# Editing a minibinder against a hydrogenase maturation factor

Our target was a Ni,Fe-hydrogenase maturation factor from the Terrabacteria group.

Target sequence: MCRCLRRRKWRSKLVEQEMKEKILVLGVGNLILSDEGAGVHLARRLQELDLPDCVEVQDGGTQGLELLGYMDDVAKLIIVDCVKAGEEPGSIYRFEPDAIDVIPKKYKISFHDLGIYDFIRIAQAMEVLPPTVIFGIEPETFAWGESLSPSVEAKMDKLEGFVLGEIEEGVRGLGAGGL

Starting binder: GLADLFIALYNAMTPSEKREFHRLLKRELAKAAAQPPTAENRRRMYARVLELLDEGVPASAAQ

Computed backbone of the complex, before any changes:
């Protein structure tokens, strides 16, 4: 079927650019503050799955500027985070960077030096932010502890399903390539 | 905060200064990635990046 594997390589000689062949999933948050760790918990669940080679899942923890170092080959960025937006605990959100000011503002206080919101702002200003989707889950509690609240835990399978769908869409987009 | 300072200093750069900053920043981030991800090493990386923002304006030196 494939006419030549080198055709993908020679298409890049049309000076399109360095190939962005990665779907990057970042689970962010703080594992020792209960629901604030939900994104990292989800990332760890995804890391147990047999995902396509083009998909990389990072349990990003509380990383900030370090994230800039991962962007060179990223065609799509999927962030999974705990997002307090005033709905019932366990509510799931899907939004893009343009909506961050609406939802992340309820997260005025961050215990990170540079949080994921700040990373996005910097990456946008530097024009190095790839196409990005954020999945959020509404917390019940930020108490000390490594366990998710019942409300959030009950929704983790659903959140995983939504994120997997987004991953599949991203992988499909790489295959279509526009070429 | 720190993000606001970063963005303000970055936006004050000329296009050539931005290109050099991108090159130097990538190098510093790669060096940081080779270190254990401790709070101390993260602070060192941030300090290095702030130094690049403050002193790394090569366009003025290229005059």
């Amino acid at each position: 079927m494939c006419r030549c594997l080198r055709r993908r390589k020679w298409r890049s000689k049309l000076v399109e650019q360095e190939m962005k062949e990665k779907i990057l999933v970042l689970g962010v948050g703080n594992l020792i503050l209960s629901d604030e760790g939900a994104g990292v918990h989800l990332a760890r669940r995804l890391q147990e799955l047999d995902l396509p080679d083009c998909v990389e899942v990072q349990d990003g923890g509380t990383q900030g500027l370090e994230l800039l170092g991962y962007m060179d080959d990223v065609a799509k960025l999927i962030i999974v985070d705990c997002v307090k937006a005033g709905e019932e605990p366990g509510s799931i959100y899907r939004f893009e960077p343009d909506a961050i000011d609406v939802i992340p503002k309820k997260y005025k206080i961050s215990f990170h030096d540079l949080g994921i919101y700040d990373f996005i702002r910097i990456a946008q200003a530097m024009e190095v932010l790839p196409p990005t989707v954020i999945f959020g889950i509404e917390p019940e509690t930020f108490a000390w502890g490594e366990s998710l609240s019942p409300s959030v835990e009950a929704k983790m399978d659903k959140l995983e399903g939504f994120v997997l769908g987004e991953i599949e869409e991203g992988v499909r987009g790489l295959g279509a390539g526009g070429l | 905060g720190l993000a606001d300072l970063f963005i303000a200093l970055y936006n004050a750069m000329t296009p050539s200064e931005k290109r050099e900053f991108h090159r130097l920043l990538k190098r510093e981030l790669a060096k940081a990635a080779a270190q254990p991800p401790t709070a101390e090493n993260r602070r060192r990386m941030y300090a290095r990046v702030l130094e690049l923002l403050d002193e790394g304006v090569p366009a003025s030196a290229a005059q």

Every structure and binding effect described here was predicted by computer, and none was measured.

## Around the target's Ile122 and Met126

Round one changed the binder's alanine 3 to glutamate and histidine 22 to glutamine, and the result was expected to be a weaker binder. Ala3 had nestled against the target's Asp118 and Ile122. Glutamate added salt bridges to the target's Lys108 and Arg121, but brought its negative charge close to Asp118, which may have offset them. Gln22 stayed on the target's Met126 and hydrogen-bonded to its backbone. We kept the start as our working design.

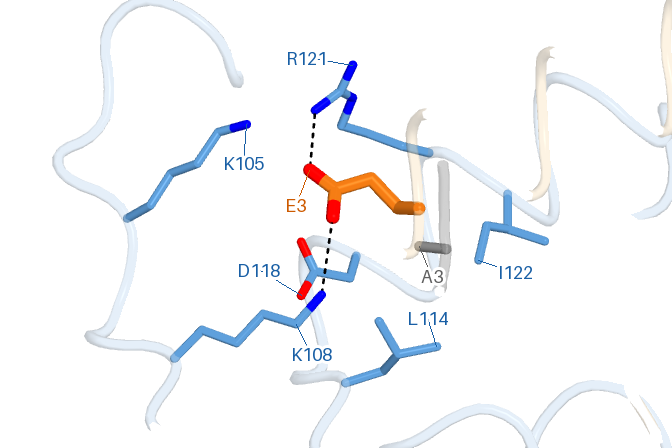
Alanine 3 to glutamate near Lys108, Asp118, Arg121 and Ile122, with the old side chain gray, the new one orange and target residues blue. Only one of the repeated predictions is pictured each time, with dashes for its possible hydrogen bonds; a bond that most other predictions lack is treated as absent in the text.

Next came tyrosine 10 to phenylalanine with phenylalanine 21 to leucine, also predicted to give a weaker binder. Without its hydroxyl, the binder's ring at 10 held on to the target's Met126 but left Ala125. The smaller Leu21 no longer reached Met126. Thinner cover over this greasy patch may have been the cost, and we dropped both edits.

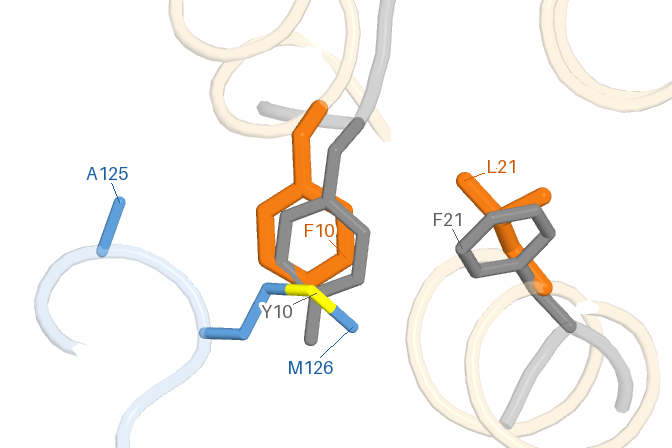
Tyrosine 10 to phenylalanine and phenylalanine 21 to leucine, with the target's Ala125 and Met126.

## The target's Leu65 and its surroundings

In round three, methionine 45 to tyrosine was expected to make a much weaker binder. Like the methionine, tyrosine lay against the target's Leu65 and Glu66, and it even hydrogen-bonded to the Leu65 backbone. But the binder's Val49 came off Leu65, and its Leu25 came off the target's Met126. A rigid ring perhaps fitted poorly where a flexible chain had settled in, so Met45 stayed.

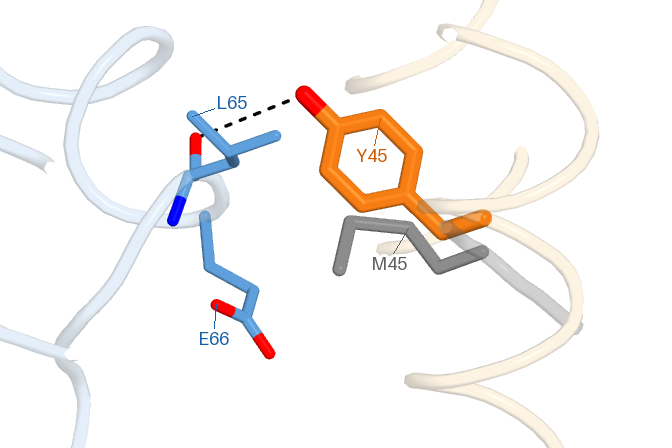
Methionine 45 to tyrosine beside the target's Leu65 and Glu66.

Round four paired phenylalanine 6 to tyrosine with tyrosine 46 to histidine. We set this one aside too, as a predicted weaker binder. Phe6 had spanned the target's Leu65, Ile122 and Met126, whereas tyrosine traded Met126 for Leu114. His46 kept the old contacts with the target's Leu65 and Leu114. Either edit might have cost something by adding polarity against hydrocarbon.

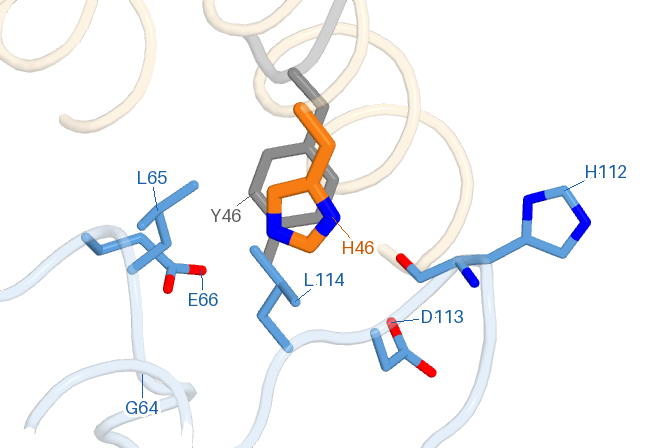
Tyrosine 46 to histidine, with the target's Leu65, Glu66 and Leu114.

With leucine 50 to phenylalanine, round five gave what was expected to be a stronger binder, and it became the working design. Leucine had made no lasting contact with the target, and the ring only grazed its Leu65. Elsewhere, the binder's Arg42 settled against the target's Asp113. The ring may have helped seat the third helix, though such small changes hardly explained the gain.

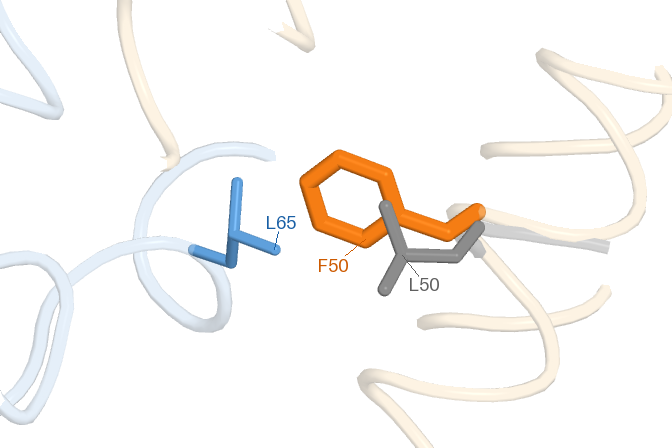
Leucine 50 to phenylalanine near the target's Leu65.

Round six combined phenylalanine 6 to tyrosine, phenylalanine 21 to tyrosine and leucine 29 to glutamate. The prediction was a far weaker binder, and we discarded it. No reliable bound arrangement emerged, so there were no new contacts to read. All three edits added polarity where the binder had met nonpolar target surface: position 6 at Leu65, Ile122 and Met126, position 21 at Met126, and position 29 at Leu68 and Gly69.

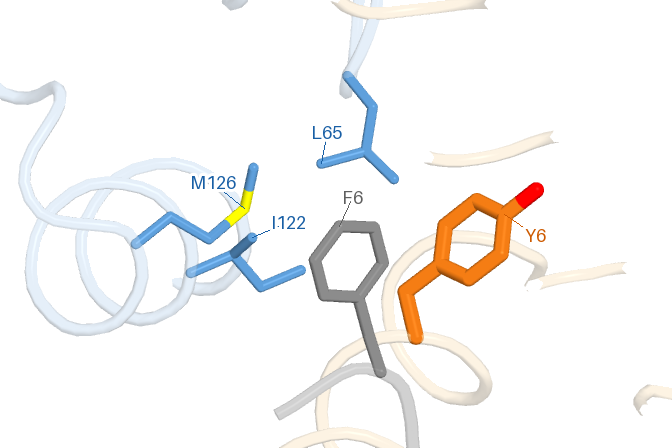
Phenylalanine 6 to tyrosine, with the target's Leu65, Ile122 and Met126.

## Beyond the contact surface

In round seven we had leucine 5 to arginine, methionine 13 to leucine and proline 58 to arginine. Together they were expected to make a stronger binder, and all three entered the working design. None of these positions held a contact with the target, before or after, but the binder's Tyr46 gained a hydrogen bond to the backbone of the target's Leu65. The effect was presumably indirect, and no single edit could take the credit.

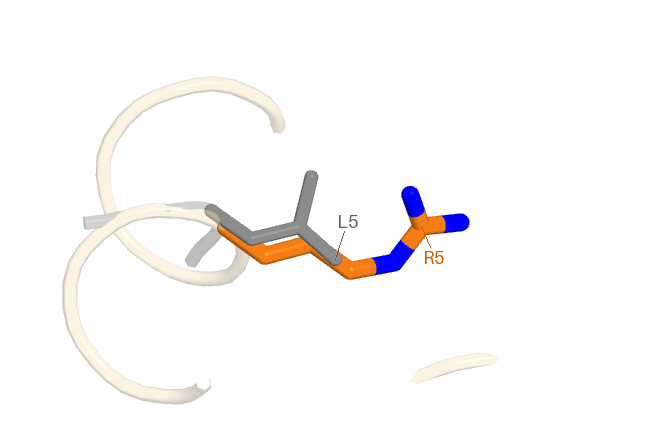
Leucine 5 to arginine, with no target residue near enough to draw.

Glutamate 17 to isoleucine and leucine 24 to lysine followed in round eight, again yielding a predicted stronger binder, and we carried both forward. Old and new side chains alike lay clear of the target. The binder's Tyr10 regained its original contact with the target's Ala125. The pair might have adjusted how the binder's helices sat, but the contacts offered little explanation.

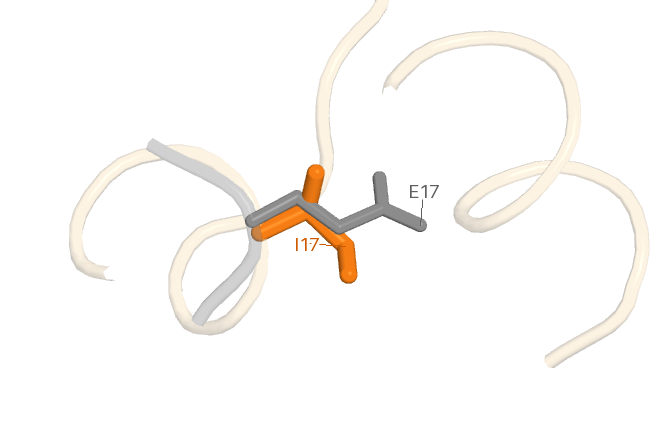
Glutamate 17 to isoleucine, with no target residue within drawing range.

## Along the target's helix from Asp118 to Met126

Round nine brought aspartate 4 to glutamate, phenylalanine 6 to leucine and tyrosine 46 to serine, a set expected to be a far weaker binder. It had no dependable placement on the target, and we left it behind. The binder's Asp4 had formed a salt bridge with the target's Arg121, while Phe6 and Tyr46 had both covered the target's Leu65. Glutamate preserved the charge, so losing the rings seemed the likelier cause, though untested separately.

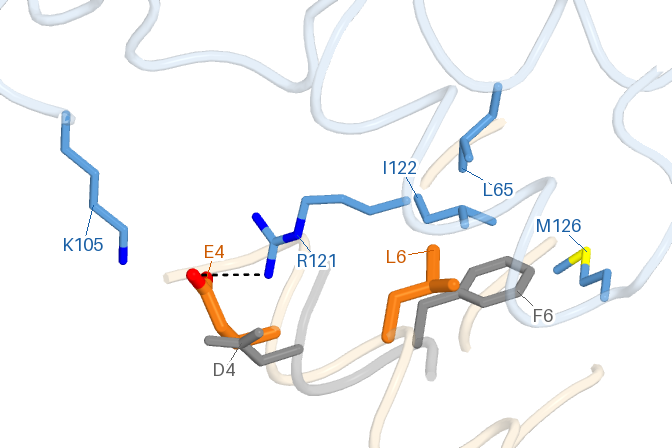
Phenylalanine 6 to leucine and aspartate 4 to glutamate, with the target's Leu65, Arg121, Ile122 and Met126.

Histidine 22 to glutamate, alone in round ten, was enough for a much weaker predicted binder. Glutamate still touched the target's Met126, and the binder's Arg42 gained a hydrogen bond to the target's Thr62. However, the binder's Tyr10 and Leu29 slipped off the target's Ala125 and Gly69, respectively. A carboxylate probably made a poorer cover for methionine than a ring did, so we retained His22.

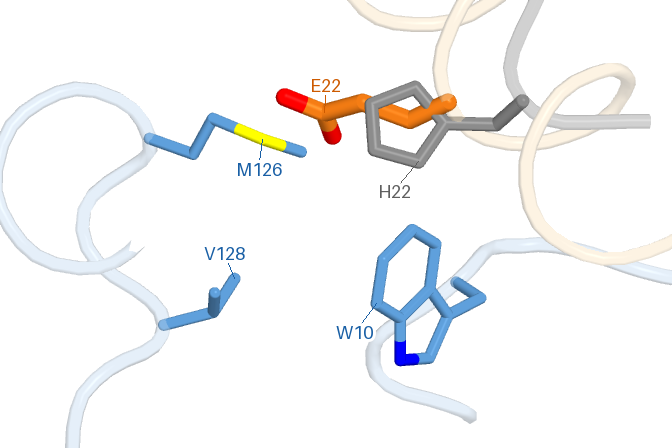
Histidine 22 to glutamate, with the target's Trp10, Met126 and Val128.

Round eleven took alanine 3 to isoleucine and methionine 45 to histidine. This too was expected to be a far weaker binder and was dropped. Isoleucine reached beyond alanine's partners to the target's Leu114 and Arg121, yet the binder's Phe6 lost the target's Leu65, and its Ile7 lost Ile122. His45 gave up methionine's hold on the target's Leu65 and Glu66. Crowding at one site and a gap at the other could both have contributed.

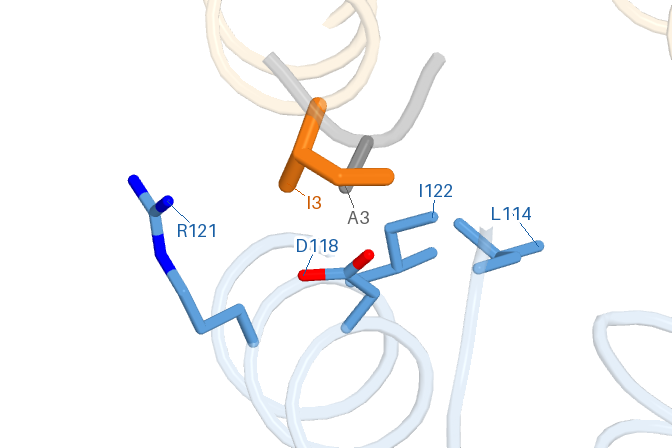
Alanine 3 to isoleucine among the target's Leu114, Asp118, Arg121 and Ile122.

For alanine 3 to histidine with histidine 22 to tyrosine, in round twelve, the expectation was again a much weaker binder. His3 hydrogen-bonded to the target's Asp118, and Tyr22 to its Asp72 while still covering Met126. Meanwhile, the binder's Asp4 lost its salt bridge to the target's Arg121, and its Tyr10 and Leu29 lost contacts. The larger side chains may have pushed their neighbours out of place, and we kept neither.

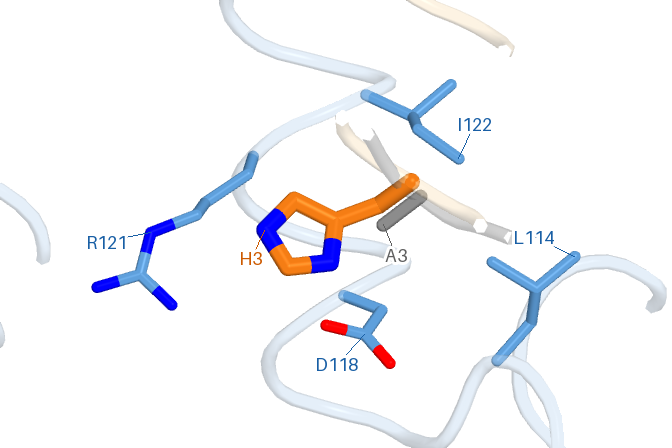
Alanine 3 to histidine, with the target's Asp118, Arg121 and Ile122.

## The binder's second and third helices

Aspartate 54 to glutamate, in round thirteen, was expected to be neither a stronger nor a weaker binder. The edit lengthened a third-helix side chain without changing its charge, and neither version engaged the target. The working design stood.

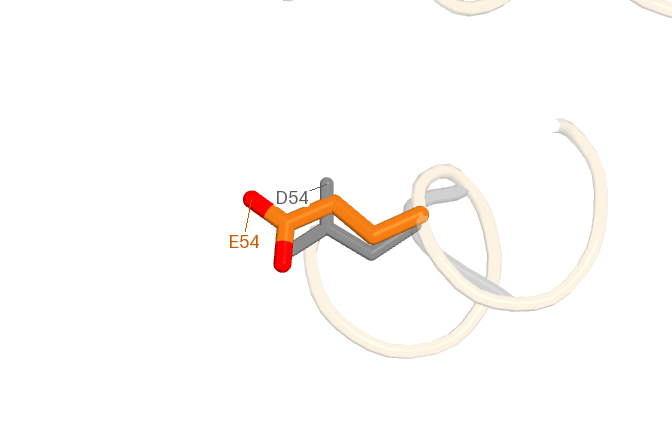
Aspartate 54 to glutamate, with no target residue close enough to show.

Round fourteen, phenylalanine 21 to isoleucine, produced a predicted weaker binder. By then the ring only brushed the target's Met126, and isoleucine missed it altogether. The binder's Leu25 also left Met126, and its Tyr10 and Leu29 left the target's Ala125 and Gly69, although Leu29 picked up Leu65. This suggested that Phe21 propped up its neighbours, and it stayed.

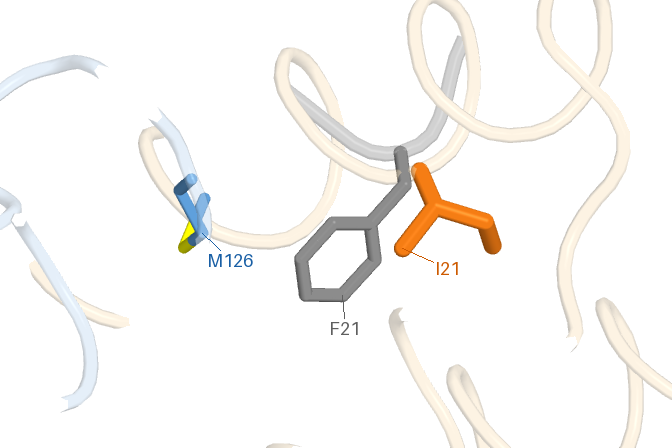
Phenylalanine 21 to isoleucine near the target's Met126.

In round fifteen, aspartate 4 to glutamine, phenylalanine 6 to valine and arginine 42 to threonine gave what was expected to be a far weaker binder. Neutral Gln4 lost the salt bridge to the target's Arg121, and little Val6 reached only Ile122. Arg42 had offered the target a salt bridge at Glu66 and a hydrogen bond at the Thr62 backbone, whereas threonine merely skimmed Glu66. Any of these losses could have mattered, and we took none of the edits.

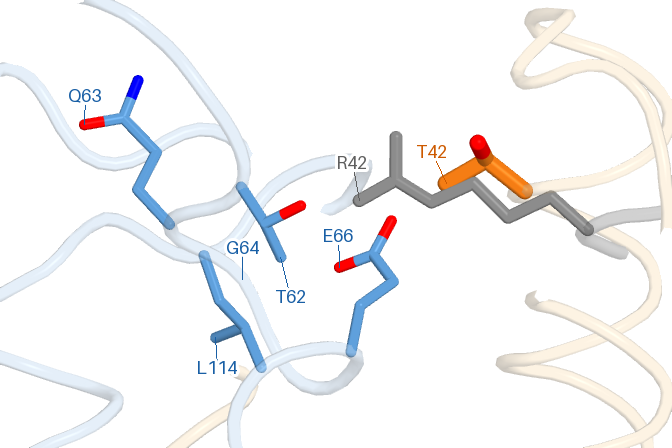
Arginine 42 to threonine, with the target's Thr62, Gln63 and Glu66.

Round sixteen changed phenylalanine 6 to histidine, histidine 22 to asparagine and alanine 39 to glutamate, and we rejected the result as a much weaker predicted binder. His6 kept the target's Leu65 and Ile122 but lost Met126, which the shorter Asn22 hardly reached either. Position 39 remained out of contact. Uncovering Met126 was a plausible cause, though the binder's Met45 also came off the target's Leu65.

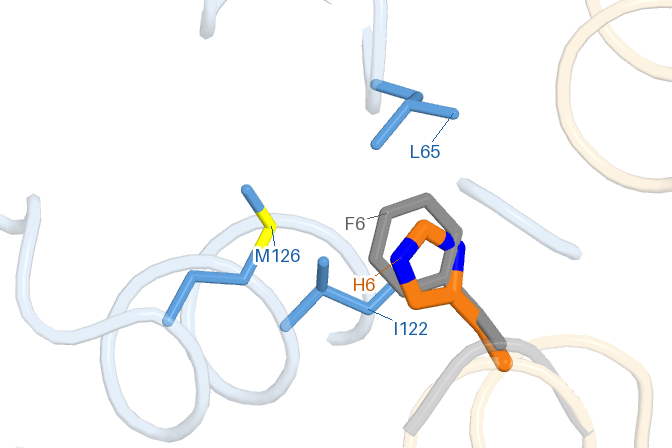
Phenylalanine 6 to histidine, with the target's Leu65, Ile122 and Met126.

## What this target wants

The best design was the one from round eight, carrying Arg5, Leu13, Ile17, Lys24, Phe50 and Arg58. It had a confidently modelled interface and was expected to be a far stronger binder than the start.

Final binder: GLADRFIALYNALTPSIKREFHRKLKRELAKAAAQPPTAENRRRMYARVFELLDEGVRASAAQ

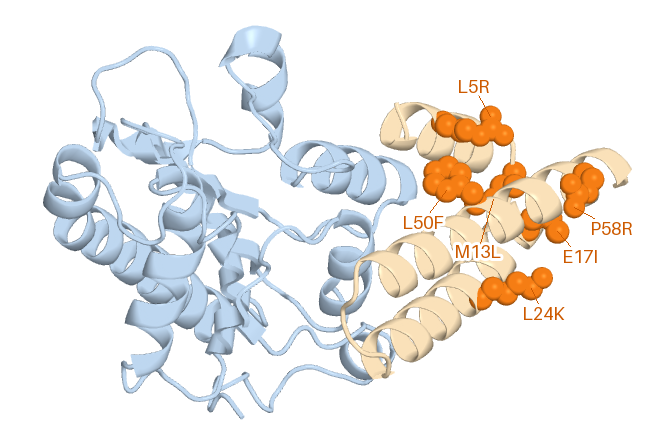
The whole final complex, with the target pale blue, the binder pale orange and side chains that differ from the start as orange spheres.

The predictions favored close, largely nonpolar cover over the target's Leu65, Ile122 and Met126. On the binder, that meant phenylalanine at 6 spanning them, flexible Met45 with Tyr46 and Val49 over Leu65, and Tyr10, His22 and Leu25 around Met126, apparently supported by Phe21. Small Ala3 and hydrophobic Ile7 lay along the target's Ile122, and Leu29 covered its Leu68 and Gly69.

Around that core, the favored design matched charges: the binder's Asp4, Lys26 and Arg42 met the target's Arg121, Asp72 and Glu66, respectively.

The predictions argued most directly against tyrosine at binder position 45, glutamate at 22 and isoleucine at 21. Designs that enlarged Ala3 or replaced Phe6 also fared worse, though always with other edits present. New polar bonds often failed to make up for disturbed packing, and the predicted gains came from edits at or beyond the rim that left the core side chains in place.